# Fitting a nanobody to the surface of pseudoazurin

How can one binder cover exposed hydrophobic side chains while accommodating the positive charges beside them? That was the problem on pseudoazurin, a bacterial copper protein, at a site where methionines and an isoleucine lay among arginines and a lysine.

The target sequence: MKYVIISFMSFMFTLAGFSAEIVIDMLNKRDDGQRMVYSKDVANIAVGDTIKWVPKDGGHNVEFIAGPSGFELPPKSYINKEVAIKFDIPGIYLYVCSPHSIMGMIGLVVVGDDISNKNSISGVDIGGKGSRKLKALLSNL

The starting nanobody: QVQLVESGGGLVQVGGSLRLSCVVSGSFDDDALMGWYRQAPGKRREMVADIFGDGDTDYAGSVKGRFTISRDNAKKTSYLQMNNVKPEDTGVYYCRLLDPFEYWGQGTQVTVSS

In silico complex, binder last:
């Protein structure tokens, strides 16, 4: 990785050996009127990028429900806790807010443009508005 | 501080009807999720019905077509209309509020007798 940067000229020194960090807020209400919601429904990131979830509003957490083969589900985060996860395995990851998943508080991470595990993710039953939102989000991938 | 009080439980004959009420005291957001859950002896507490702030509803499969959840935000109240009740509907019924924290009532007993 580090040696890719130097060979291609000084034009693009901004990406040399660094991963990006993407911020997702945990919100009670988003500008589109959704309640109990993450600031992004789908985060498209590169392999090696980090997502940081920030509890802008209280009462929320991050619980991973499913991911690509090789991803071990971390323990669900405590309510109101900032969470940072680096993503090294390509594929689709499904996460929810544990208390609000039935209200539609879910999100997807797509790593490396890899949607090969879409069918596995579509088989997850969250319940309520969460299941309906999951179907809608997957249909646009 | 938020408190939930259920009422309307009691004895009802198979095939009969009963209406449960849950009054919320304290702060109440019109967009809160309100719901009804039940627990039969020796079983886990299970969802019966949910009503979202936009008026959408979800029901357990075992009660679809027989029970109706509704809400009156001005009265801070949710209702569960139980029609055509069956012996399997016997249990303690709890109301739930999610906004964004979870609150439960103390429960009201429903007993279906033949």
């Amino acid at each position: 990785m580090k040696y890719v940067i130097i060979s291609f000229m000084s034009f693009m020194f901004t990406l040399a050996g660094f991963s990006a960090e993407i911020v997702i807020d945990m919100l009670n209400k988003r500008d589109d009127g959704q309640r109990m919601v993450y600031s992004k429904d789908v985060a498209n990131i590169a392999v090696g990028d980090t997502i940081k979830w920030v509890p802008k509003d209280g009462g929320h957490n991050v619980e991973f429900i499913a991911g690509p083969s090789g991803f071990e589900l971390p323990p669900k985060s405590y309510i109101n806790k900032e969470v940072a996860i680096k993503f090294d395995i390509p594929g689709i990851y499904l996460y929810v807010c544990s208390p609000h998943s039935i209200m539609g508080m879910i999100g997807l991470v797509v790593v490396g443009d890899d949607i090969s595990n879409k069918n596995s993710i579509s088989g997850v039953d969250i319940g309520g508005k969460g299941s309906r939102k999951l179907k809608a989000l997957l249909s646009n991938l | 501080q938020v408190q939930l009080v259920e009422s309307g439980g009691g004895l009802v004959q198979v095939g009969g009807s009963l209406r449960l009420s849950c009054v919320v005291s304290g702060s109440f957001d019109d967009d809160a999720l309100m719901g009804w859950y039940r627990q039969a002896p020796g079983k886990r507490r299970e969802m019966v019905a949910d009503i979202f702030g936009d008026g959408d509803t979800d029901y357990a499969g075992s009660v679809k077509g027989r029970f109706t959840i509704s809400r009156d935000n001005a009265k801070k109240t949710s209702y569960l209309q139980m029609n055509n009740v069956k012996p399997e509907d016997t249990g303690v019924y709890y109301c739930r509020l999610l906004d964004p924290f979870e609150y439960w009532g103390q429960g009201t007993q429903v007993t279906v007798s033949s």

However believable, all structures and binding effects here were computed, not measured. Numbering runs sequentially along each chain, without an antibody scheme.

At the start, the binder's L33, F52 and L98 gathered around target M103. Its D29, D31 and D99 formed salt bridges with target R35, its D54 and D56 with target K129, and its D58 with target R132. Mutations always refer to the binder.

## 1. F52Q and R96Y

F52Q with R96Y was predicted to impair binding. In CDR2, F52 had rested against target I102, M103 and K129, while R96 in CDR3 only grazed the surface. The variant could not be placed reliably, perhaps because polar glutamine replaced a broad hydrophobic ring.

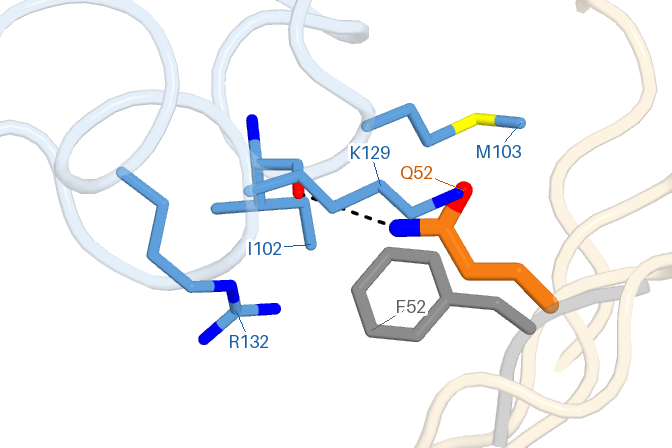
F52Q near target I102, M103, K129 and R132, with the old side chain gray, the new one orange and target residues blue. Throughout, dashed lines are the polar contacts of just the one model drawn; only those that persist from model to model count as bonds in the text.

## 2. D56A and L98G

Lower affinity was expected from D56A and L98G. Alanine could not reproduce D56's salt bridge to target K129, and glycine had no side chain to cover target P99, H100 and M103. Either loss might explain why no dependable complex emerged.

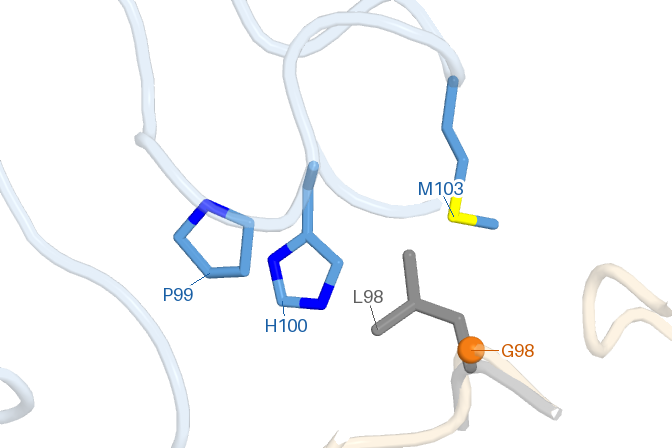
L98G laid onto the earlier pose, beside target P99, H100 and M103.

## 3. A32E and L33R

In CDR1, A32E and L33R were predicted to impair binding. A32 had made no lasting contact, but L33 had touched target I102 and M103. Burying a charge there would probably be costly, though the new arrangement was uncertain.

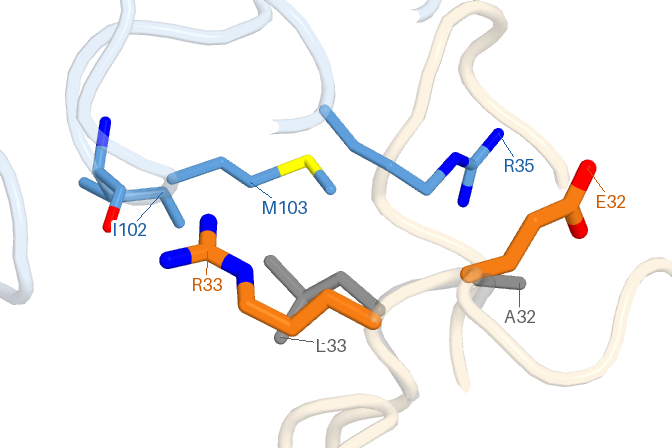
L33R and A32E laid onto the earlier pose, near target R35, I102 and M103.

## 4. A32E and F52L

Pairing A32E with F52L was expected to reduce affinity, and left the binding geometry unresolved. Leucine, though hydrophobic, may have been too small to span target I102, M103 and K129. The added glutamate could also have been responsible.

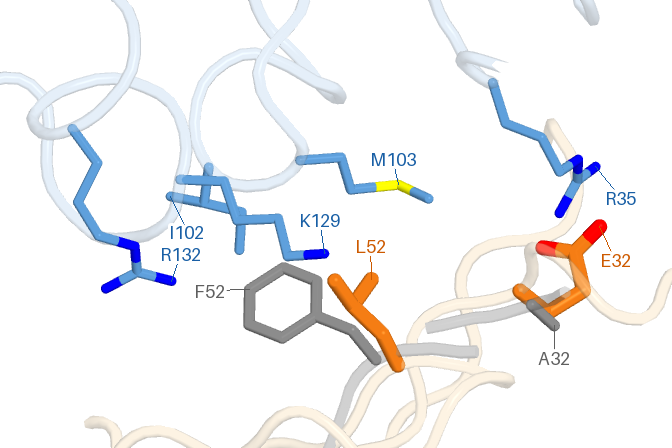
F52L and A32E laid onto the earlier pose, near target R35, I102, M103, K129 and R132.

## 5. D54N and D56Y

The prediction for D54N with D56Y was impaired binding. Both aspartates had paired with target K129, so neutralizing them plausibly removed an electrostatic anchor. No trustworthy pose was available to confirm this.

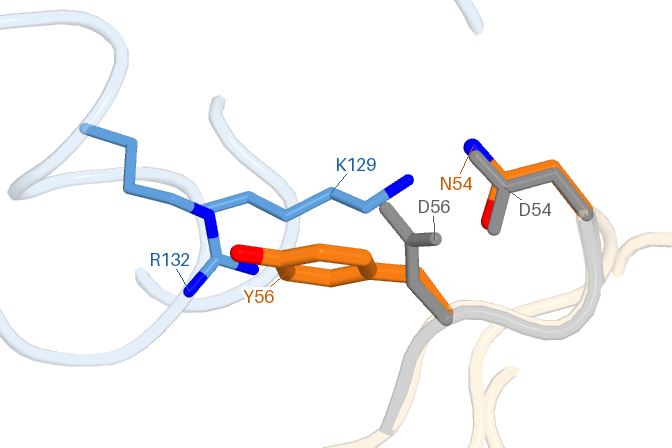
D56Y and D54N laid onto the earlier pose, beside target K129 and R132.

## 6. D58E and R96K

D58E and R96K were expected to leave affinity about the same. The longer E58 lay against target G128 instead of pairing with target R132, and K96 lost arginine's faint contacts. That salt bridge seemed dispensable here. The starting nanobody remained the best design so far.

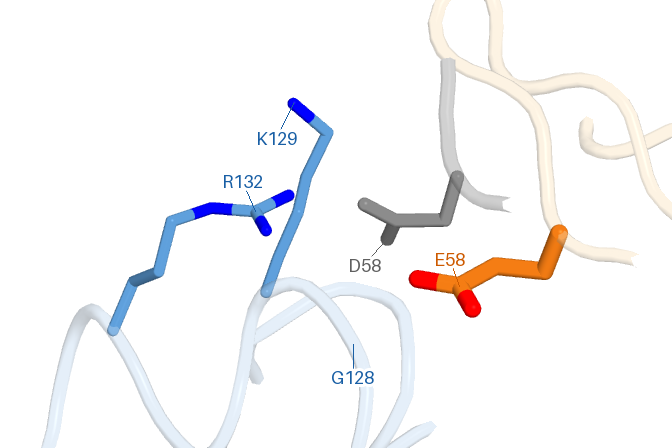
D58E with target G128, K129 and R132.

## 7. A32D and P100S

Predicted binding hardly changed with A32D and P100S. Binder D32 gained a salt bridge to target R35 as binder D31 lost its own, apparently an even trade. S100 retained proline's contact with target M36 and backbone hydrogen bond to target H100, which gained another from binder D99. Neither mutation was kept.

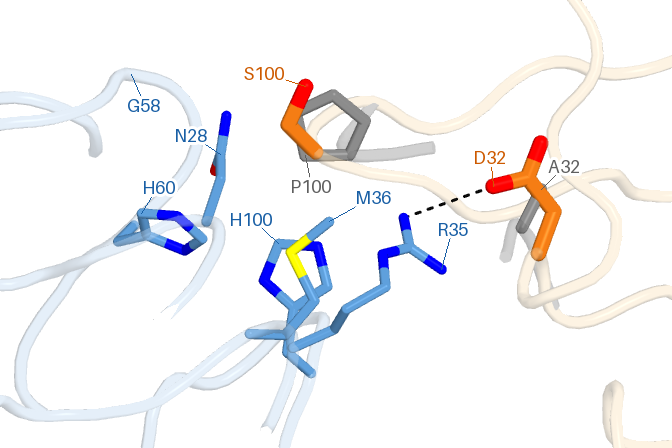
P100S and A32D among target residues including R35, M36 and H100.

## 8. A32G and P100V

A32G with P100V was predicted to improve binding greatly, making this the best design so far. V100 preserved the contacts with target M36 and H100, and G32 brushed target R35. Binder F101 left target G59, while binder D99 gained a backbone hydrogen bond to target H100.

That bond had also appeared in variant 7, so it could hardly explain the gain alone. Branched, nonpolar valine may have suited the methionine, or glycine may have relaxed CDR1.

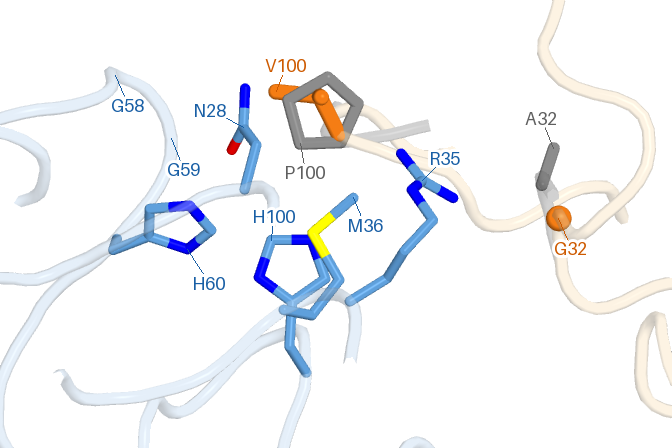
P100V and A32G among target residues including R35, M36, G59 and H100.

## 9. D50E and D99R

D50E and D99R were expected to reduce affinity. Binder position 50 still only skimmed target I102. R99 kept the backbone hydrogen bond but lost the salt bridge to target R35, which it presumably repelled. The binder's L33 and L98 also lost contact with target M103 and H100, respectively.

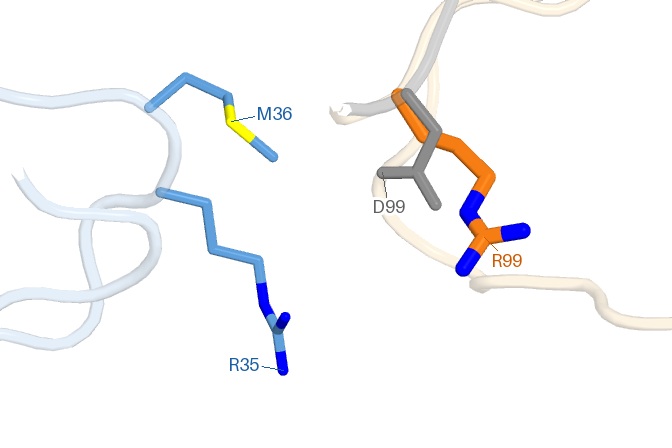
D99R beside target R35 and M36.

## 10. F52L and D54K

F52L with D54K was predicted to impair binding severely, and no credible placement was found. Both original residues had engaged target K129. The mutations removed the ring against its hydrocarbon stem and probably turned charge attraction into repulsion.

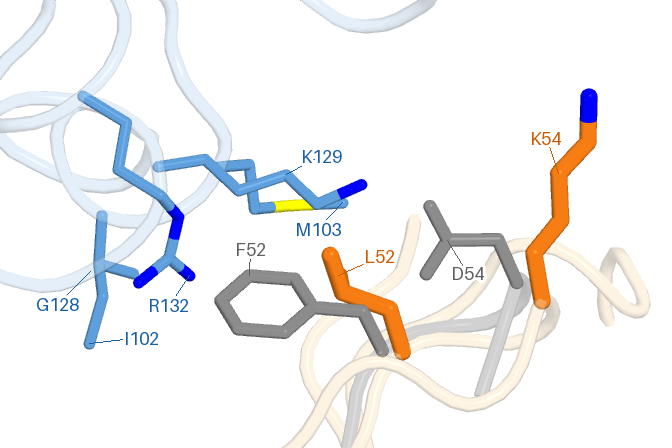
F52L and D54K laid onto the earlier pose, near target I102, M103, G128, K129 and R132.

## 11. D29E and M34L

Together, D29E and M34L were expected to enhance affinity, and both joined the best design so far. In CDR1, E29 leaned on target R35 where aspartate had formed a salt bridge, while position 34 made no steady contact before or after. These contacts did not explain the gain.

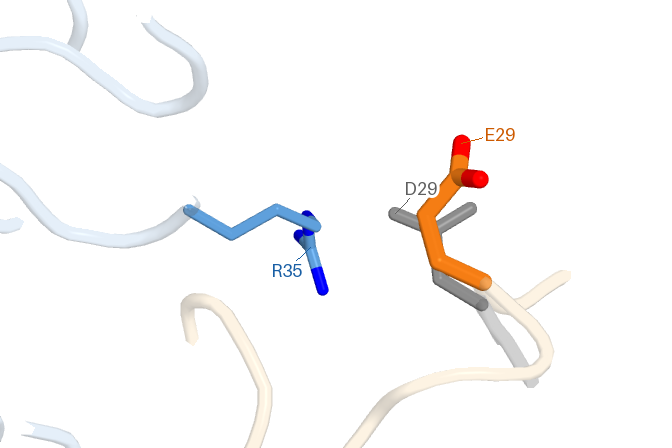
D29E beside target R35.

## 12. F52I and D58S

A large reduction in affinity was expected from F52I and D58S. F52 had lain along target K129, and D58 had paired with target R132. The pose became uncertain, possibly because branched isoleucine could not mimic a flat ring, or because serine lacked the charge.

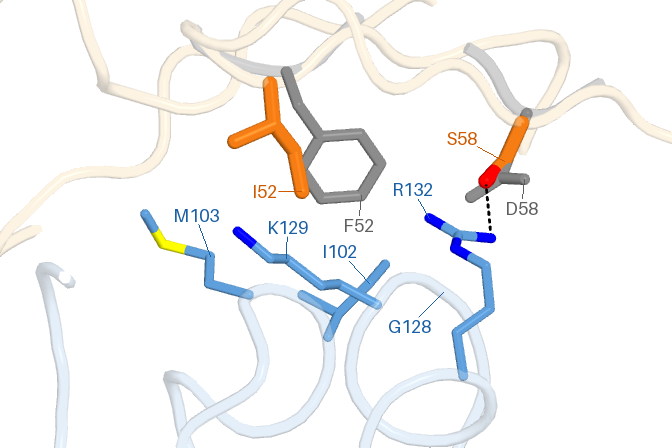
F52I and D58S with target I102, M103, G128, K129 and R132.

## 13. D58N and D99N

D58N and D99N were predicted to impair binding sharply, leaving no reliable pose. These aspartates had paired with target R132 and R35, respectively. Since asparagine has nearly the same shape, lost charge was the likely cause.

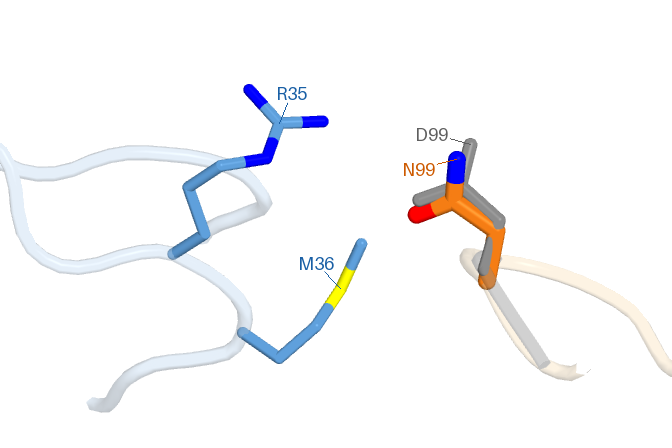
D99N beside target R35 and M36.

## 14. F52H and D99N

Combining F52H with D99N was expected to reduce affinity. H52 still lay against target K129, suggesting that another aromatic ring could fill that place. N99 kept its backbone hydrogen bond but not the salt bridge to target R35, and binder E29 also lost touch with that arginine.

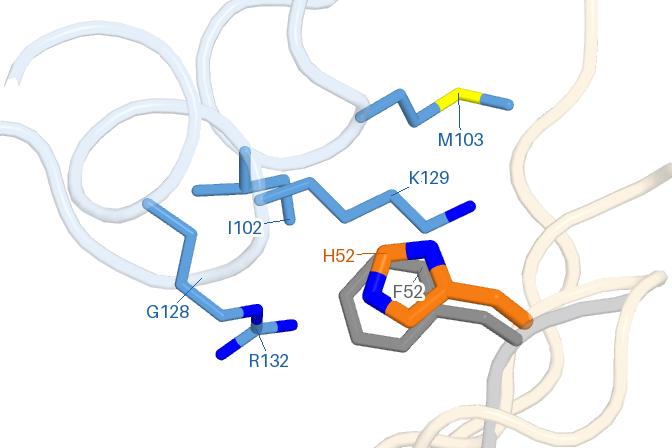
F52H with target I102, M103, G128, K129 and R132.

## 15. D58R and L98K

D58R with L98K was predicted to impair binding greatly. R58 met target I102, leaving target R132 to binder D54. K98 still touched target M103, but exchanged packing against target H100 for a hydrogen bond to the backbone of target P99. These new contacts apparently could not offset adding positive charges to a hydrophobic, already basic site.

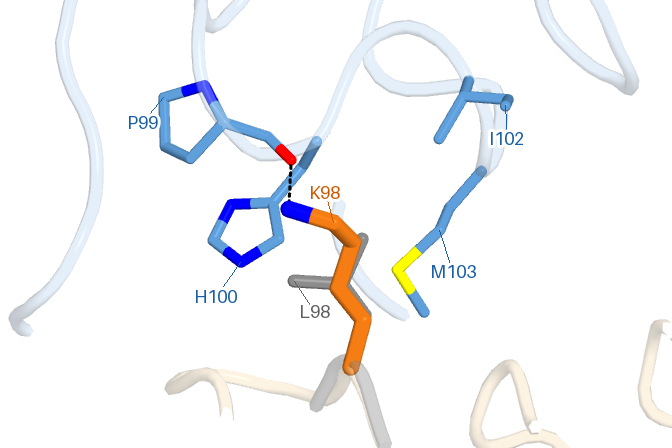
L98K with target P99, H100, I102 and M103.

## What this target wants from a binder

The best design overall was variant 11, carrying D29E, A32G, M34L and P100V. It was predicted to bind far better than the start.

Its sequence: QVQLVESGGGLVQVGGSLRLSCVVSGSFEDDGLLGWYRQAPGKRREMVADIFGDGDTDYAGSVKGRFTISRDNAKKTSYLQMNNVKPEDTGVYYCRLLDVFEYWGQGTQVTVSS

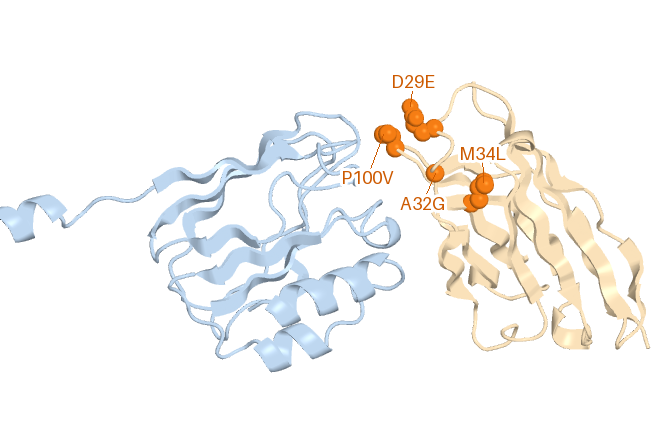
The final complex, with the target pale blue, the binder pale orange and side chains that differ from the start as orange spheres.

The predictions favored a nonpolar center: binder L33 and L98 against target M103, an aromatic F52 along target K129, and V100 against target M36. Binder positions 99 and 100 added backbone hydrogen bonds to target H100. V100 arrived with G32, and E29 with L34, so credit belonged to each pair.

Around that center, they favored acidic binder residues: E29, D31 and D99 facing target R35, D54 and D56 facing target K129, and D58 facing target R132, although glutamate seemed tolerable at 58. They disfavored variants that neutralized or reversed the acids at 54, 56, 58 or 99, replaced F52, or traded the contacting leucines for glycine or a positive charge.